Side-chain edits in a minibinder against an aldehyde ferredoxin oxidoreductase domain

The target was an aldehyde ferredoxin oxidoreductase C-terminal domain-containing protein from the TACK group.

Target sequence: MTGERIFNLERCYNIRDAELTRKDDYLPEREFEEPLTIGPAKGTVLSKEDFEKELDEYYELRGWDKTTGRPTKAKLEELGLADVAETLIKLGLIQ

Starting binder sequence: SYKEFVLNRLRHKRRMARRQLAYLKRHGFSEEDQRRARSLLSRYSRILKNFDADDAEEFDELMRLGAQFLKVIKKARAQ

Predicted complex (target, then binder):
């Protein structure tokens, strides 16, 4: 629990003070336009659709909202962060 | 251990913040943004030097400084 709690708590600070959202988890746009220059997939263009699917799966595993990239109320309550969840809800930053 | 996990996480954030600051400097972002980011990182580093993972007030301050640093970086890179 403690590692996950700290990870989610850190994200909540970033949400409150830096308005962290899904957009901030994206690679730079050029990564979806230019062929990879190294690694086993060299010469292929990274699919934005595949990246977004993987990001959705990542959010699901984390218990985060796929639209915003922000922890759900339920996840924060599970981690003993109900007071943090209430603060973010009052600020209109999560539901 | 829990304390070591927390310290390693915070040290990792400091390393990433240093790289982001170097990026701002190398690419000629505004002096105001560089000065703000440097000040936040300096304060973060000072608290982290003797940080006790059980000190809730210091942890809160480190998290707030990290978030403020991220805000500066986001604003700078959006321009």
């Amino acid at each position: 629990m403690t590692g996950e709690r700290i990870f989610n708590l850190e994200r909540c600070y970033n949400i409150r003070d830096a308005e962290l959202t899904r957009k901030d988890d994206y690679l730079p746009e050029r990564e979806f336009e230019e062929p990879l220059t190294i690694g086993p997939a060299k010469g292929t263009v990274l699919s934005k659709e595949d990246f977004e699917k993987e990001l959705d799966e990542y959010y699901e595993l984390r218990g985060w909202d796929k639209t915003t990239g922000r922890p759900t109320k339920a996840k924060l309550e599970e981690l003993g962060l109900a007071d943090v969840a209430e603060t973010l809800i009052k600020l209109g930053l999560i539901q | 251990s829990y304390k070591e996990f927390v310290l390693n996480r915070l040290r990792h954030k400091r390393r990433m913040a240093r790289r982001q600051l170097a990026y701002l400097k190398r690419h000629g972002f505004s002096e105001e943004d560089q000065r703000r980011a440097r000040s936040l990182l300096s304060r973060y580093s000072r608290i982290l030097k003797n940080f006790d993972a059980d000190d809730a007030e210091e942890f809160d301050e480190l998290m707030r400084l990290g978030a403020q640093f991220l805000k500066v970086i986001k604003k700078a890179r959006a321009q």

Every structure and binding outcome described here came from computation, not from experiment.

Trial 1. The edit K13L was predicted to impair binding severely relative to the starting design, which served as the current lead. In the binder's first helix, K13 had rested against target E10 and formed a salt bridge with it. Leucine has no charge to offer that carboxylate, and the variant could not be placed reliably on the target.

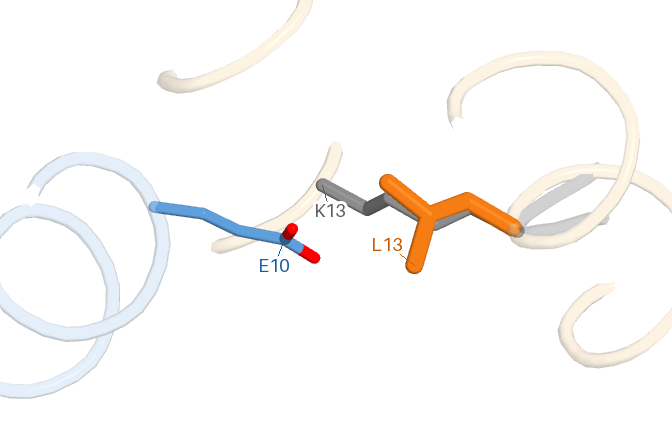
Binder edit K13L overlaid on the earlier design's pose near target E10, with the old side chain gray, the new one orange and target residues blue. These views use one predicted model apiece and draw its polar contacts as dashes; the text counts only contacts that most of the models share.

Trial 2. Modelling placed R64E far below the current lead. R64, in the binder's third helix, had lain against target Y13, close to the like charge of target R16. Glutamate kept the Y13 contact and formed a salt bridge with R16, while binder D60 stopped packing against Y13. An apparently favorable charge pair was thus no guarantee of a better interface.

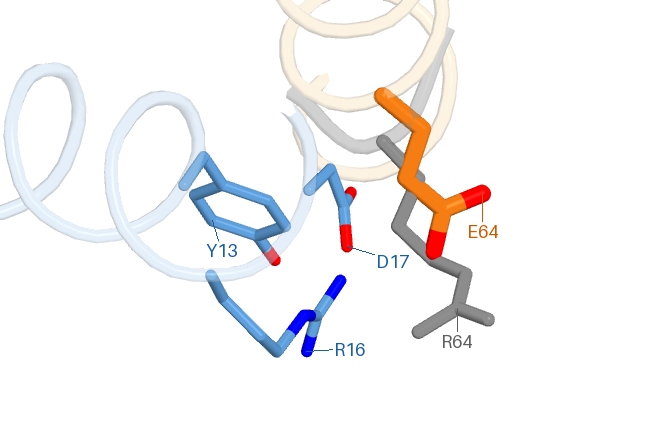
Binder edit R64E with target Y13, R16 and D17.

Trial 3. R9V left the binder, by prediction, much less able to bind. R9, in the first helix, had both touched target F7 and paired with target E10. Short, branched valine has neither arginine's reach nor its charge, which may explain why no dependable binding arrangement emerged.

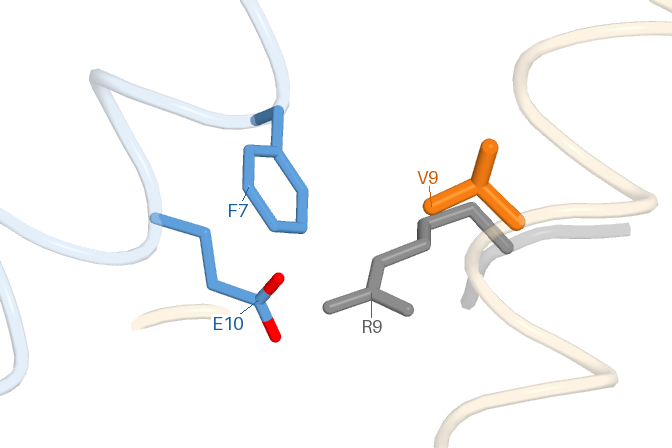
Binder edit R9V with target F7 and E10.

Trial 4. For R64S, the computed verdict was a loss. Serine removed the positive charge near target R16, but it only grazed target Y13 and D17. The fuller contact that arginine made with the Y13 ring may have been worth more than relief from repulsion.

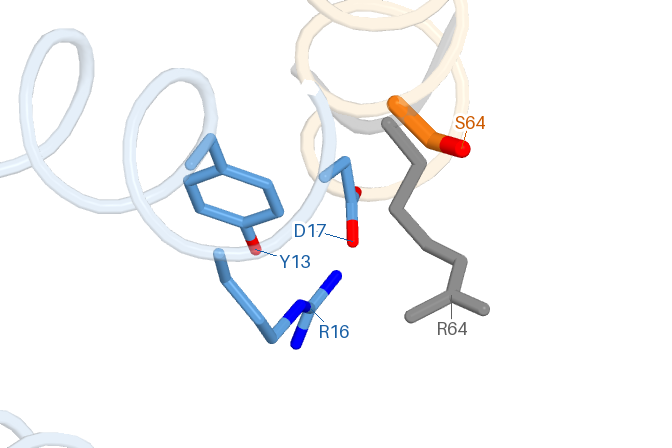
Binder edit R64S with target Y13, R16 and D17.

Trial 5. With K13D, engagement of the target was expected to be greatly weakened. The edit put a negative charge where lysine had paired with target E10, and the model found no trustworthy pose. Taken with the leucine result, this suggested that position 13 needed a positive partner for E10.

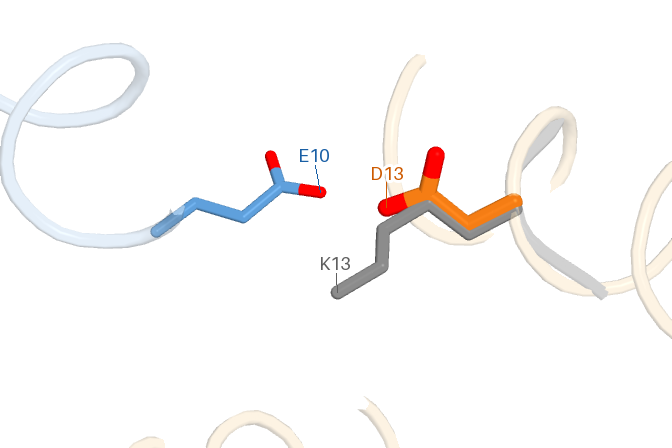
Binder edit K13D overlaid on the earlier design's pose near target E10.

Trial 6. K74E ranked far beneath the current lead in predicted binding. From the third helix, K74 had hydrogen-bonded to the backbone of target A18 and E19, where a helix gives way to a loop, and had lain against target D24 in a salt bridge. Glutamate cannot donate those hydrogen bonds and would be expected to repel D24. The variant's placement was uncertain.

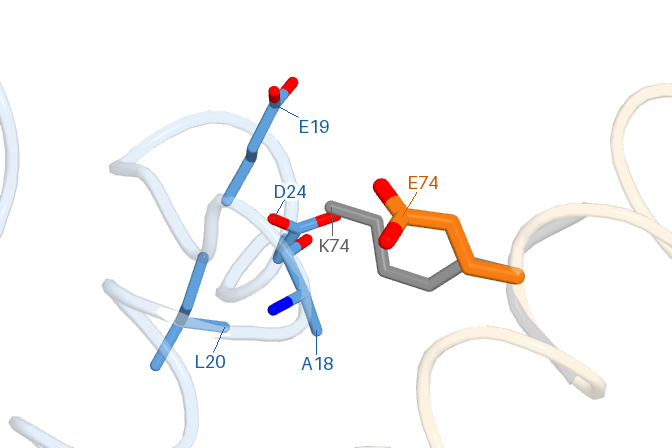
Binder edit K74E overlaid on the earlier design's pose near target A18, E19, L20 and D24.

Trial 7. K74R made the binder a much weaker one in the model. Arginine preserved the D24 salt bridge and the hydrogen bond to target A18, but lost the bond to E19 and the packing against D24. Elsewhere, binder R9, Y23 and H27 gained contacts with target E10, P28 and R30, respectively, while K13 let go of E10 and R64 of Y13. The bulkier group may have shifted the fit, so conserving charge was not enough.

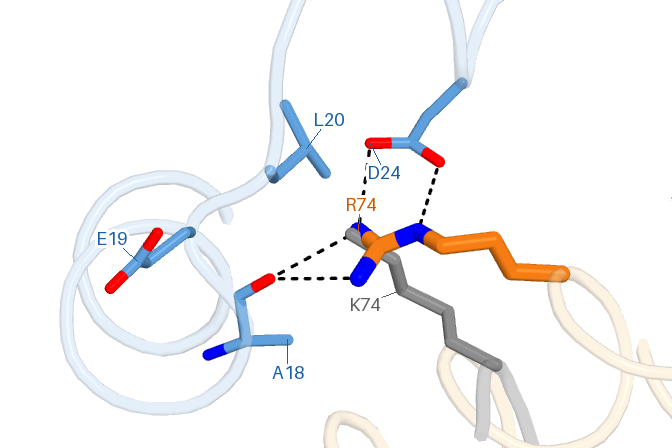
Binder edit K74R with target A18, E19, L20 and D24.

Trial 8. The prediction for F59E was a heavy loss. F59, in the third helix, had covered the nonpolar target residues I6 and L9. A carboxylate is costly to remove from water and press against such a surface, a plausible reason why the complex could no longer be modelled with confidence.

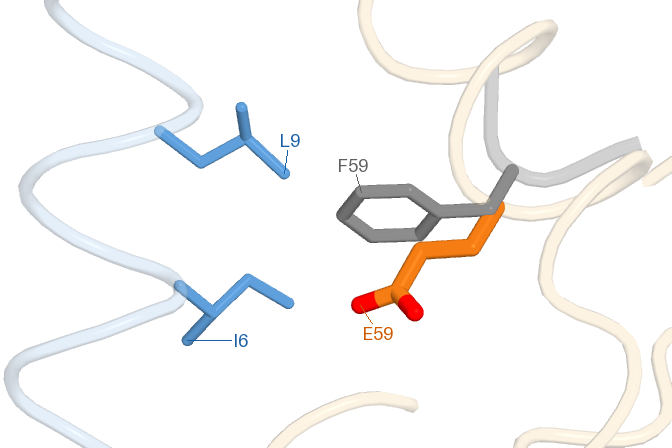
Binder edit F59E with target I6 and L9.

Trial 9. F59Q was also expected to impair binding greatly. Glutamine merely brushed target I6, and new contacts from binder M63 to target L9 and from binder Q68 and K71 to target D17 did not compensate. Since a neutral polar group also fared badly, the missing hydrophobic ring was the likelier cause in both trials.

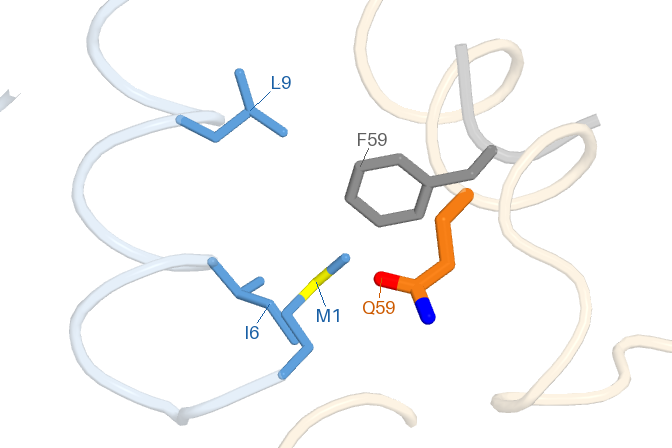
Binder edit F59Q with target M1, I6 and L9.

Trial 10. The calculations put M63H well behind the current lead, by a large margin. M63, in the third helix, had nestled against target E10 and Y13. Flexible, nonpolar methionine may have fitted that space in a way that a rigid, more polar ring could not, although the variant gave no reliable pose in which to check this.

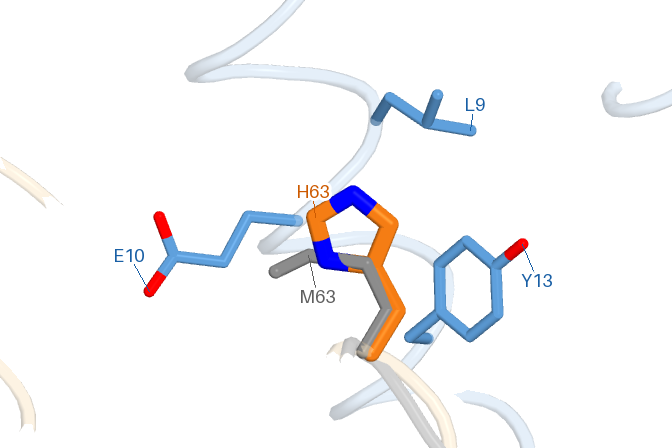
Binder edit M63H overlaid on the earlier design's pose near target L9, E10 and Y13.

Trial 11. K71M sharply reduced the binder's predicted ability to bind, leaving its position on the target unresolved. K71, in the third helix, had simply leaned on target A18, a contact that methionine might have been expected to keep. The contacts did not explain the loss, though lysine's charge may have suited the acidic surroundings, including target D17.

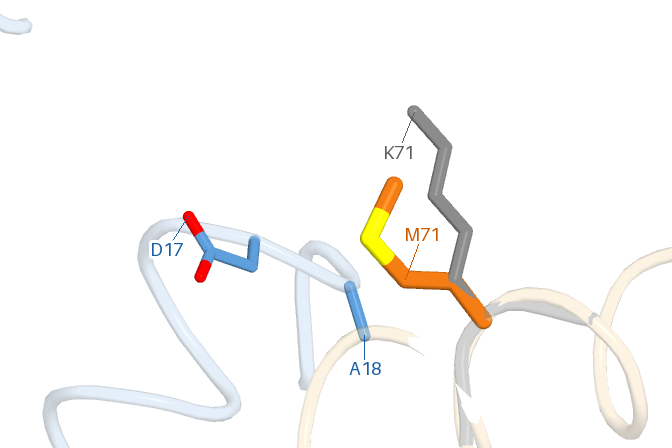
Binder edit K71M overlaid on the earlier design's pose near target D17 and A18.

Trial 12. For R9N, the modelled result was a large loss, with no convincing pose. Asparagine can form hydrogen bonds, but it is short and neutral. Like valine, it was probably unable to take over arginine's twin roles against target F7 and E10.

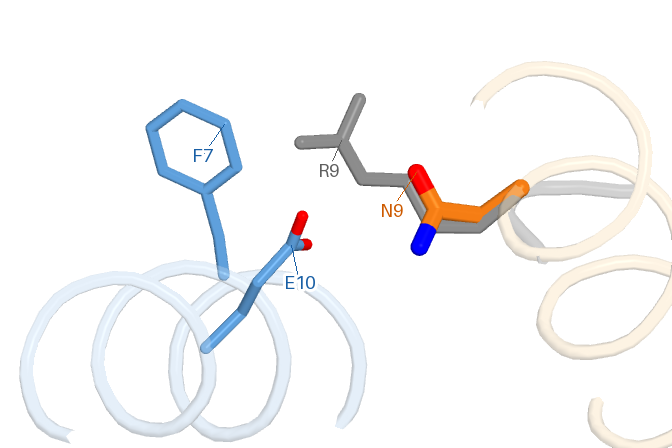
Binder edit R9N overlaid on the earlier design's pose near target F7 and E10.

Trial 13. With K74H, binding was predicted to suffer badly, and the docking arrangement became unreliable. Histidine is shorter than lysine and mostly uncharged at neutral pH. All the replacements tried here pointed to a need for lysine's particular reach and compact charged tip to engage target A18, E19 and D24 together.

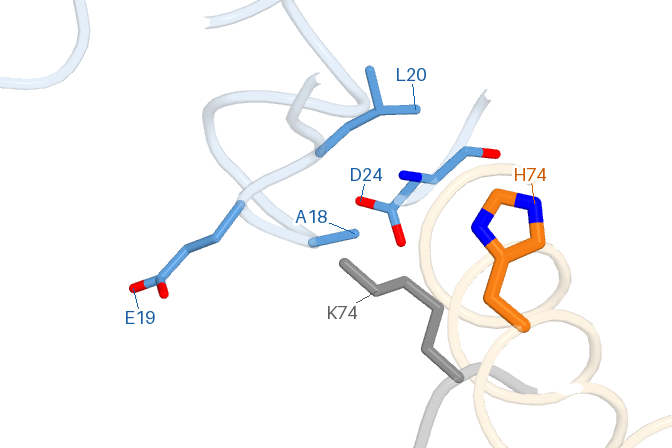
Binder edit K74H with target A18, E19, L20 and D24.

Trial 14. R64Y fell below the current lead in computed binding. Despite its size, tyrosine made only glancing contact with target Y13 and D17, and binder D60 lost its packing against Y13. Bulk alone evidently did not reproduce the fit of arginine.

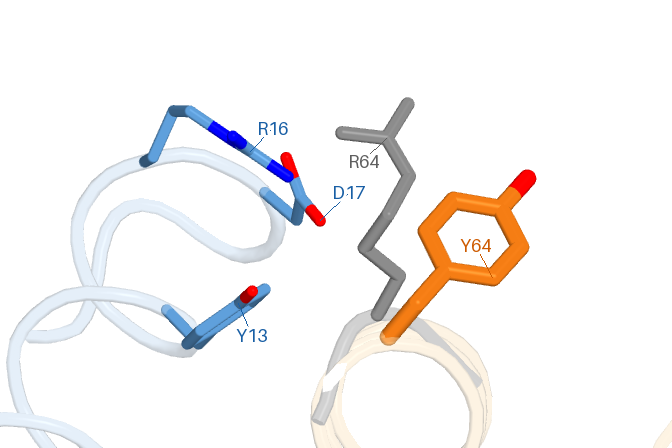
Binder edit R64Y with target Y13, R16 and D17.

Trial 15. Q68G gave a binder predicted to bind better, and this variant became the current lead. Neither glutamine nor glycine made steady contact with the target from this position in the third helix. The only contact gained was remote, between binder Y2 and target M1. Because glycine also tends to destabilize helices, the gain had no evident explanation and may have been indirect.

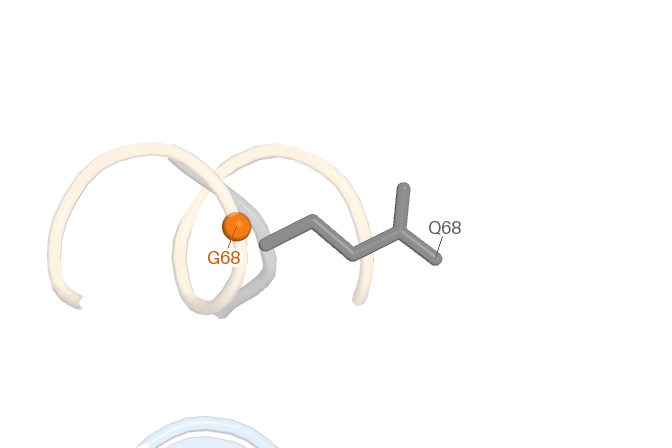
Binder edit Q68G, with no target residue close enough to be drawn.

Trial 16. K13L, now made on the lead carrying G68, again drew a computed verdict of a large loss. Without the lysine that paired with target E10, the binder once more lacked a credible pose. The benefit of Q68G had apparently not made that salt bridge dispensable.

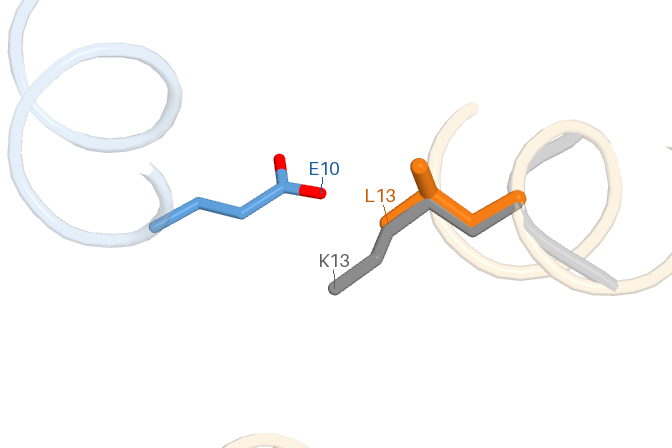
Binder edit K13L overlaid on the earlier design's pose near target E10.

Trial 17. With F5V, predicted engagement of the target was roughly preserved, and the edit was not carried forward. In the current lead, F5 of the first helix had lain against target G3 and I6, whereas valine only skimmed G3. Binder Y2 traded its contact with target M1 for one with T2, and binder L70 reached target L20. These adjustments may have offset the lost ring, or the ring may have contributed little.

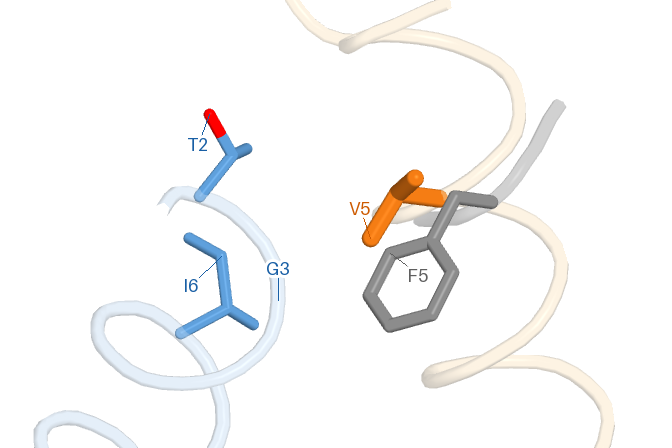
Binder edit F5V with target T2, G3 and I6.

Trial 18. Modelling ranked Y2D above the current lead, and the edit was kept alongside Q68G. At the start of the first helix, Y2 had contacted target M1 and I6, while aspartate made only faint contact with target T2. Direct contacts therefore did not account for the gain. Aspartate often stabilizes the amino-terminal end of a helix, which offered one possible reason.

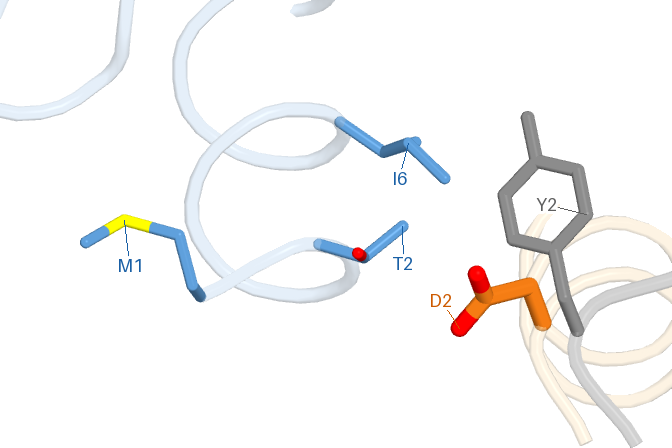
Binder edit Y2D with target M1, T2 and I6.

Trial 19. R64H lowered predicted binding relative to the current lead and was not retained. Histidine kept the contact with target Y13 and added hydrogen bonds to target R16 and D17. Binder D2 also gained a contact with target M1, but binder A67 lost its contact with target N14. As with glutamate, new polar bonds came with lost packing nearby, suggesting that arginine better suited the overall seating of the helix.

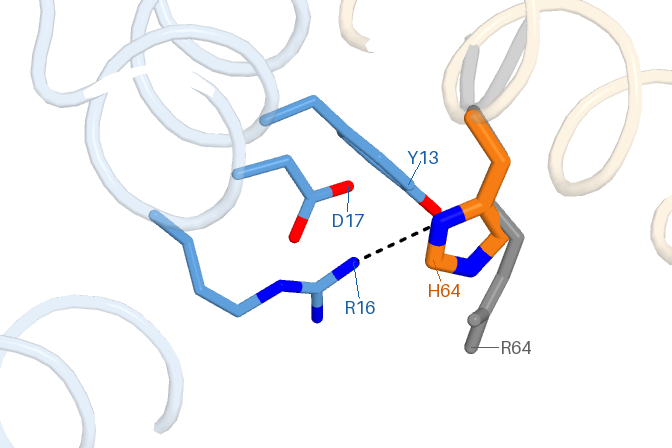
Binder edit R64H with target Y13, R16 and D17.

The best design overall carried Q68G and Y2D. It was predicted to bind better than the starting design, and its interface was modelled with confidence.

Final binder sequence: SDKEFVLNRLRHKRRMARRQLAYLKRHGFSEEDQRRARSLLSRYSRILKNFDADDAEEFDELMRLGAGFLKVIKKARAQ

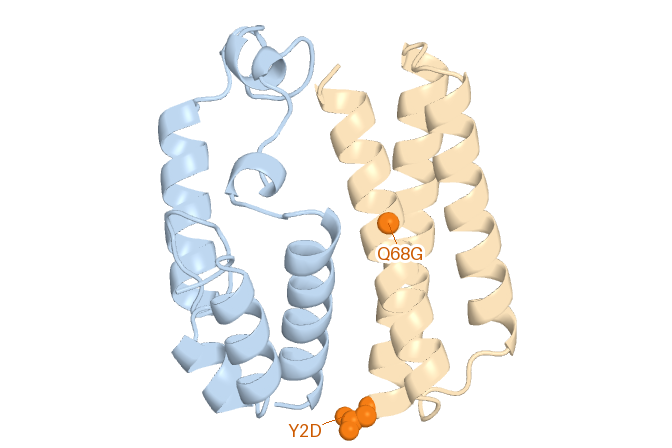
The whole final complex, with the target pale blue, the binder pale orange and the side chains that differ from the start shown as orange spheres.

For this target, the predictions favored a binder with long, positively charged side chains facing its acidic residues. R9 and K13 in the first helix both paired with target E10. In the third helix, position 74 called specifically for lysine to reach target D24 and the backbone of A18 and E19. Lysine was also preferred to methionine at 71, and arginine outperformed every substitute at 64 despite the nearby target R16.

The predictions also favored hydrophobic F59 beside target L9 and flexible M63 against target E10 and Y13. Binder V6, D60, A67 and L70 supplied further contacts but were not tested. The room for change lay at the margins, where position 5 tolerated valine and both D2 and G68 helped with little or no direct contact. The edits to avoid were those that removed or reversed the positive charges, put polar groups at 59 or 63, or gained a polar bond at the expense of neighboring packing.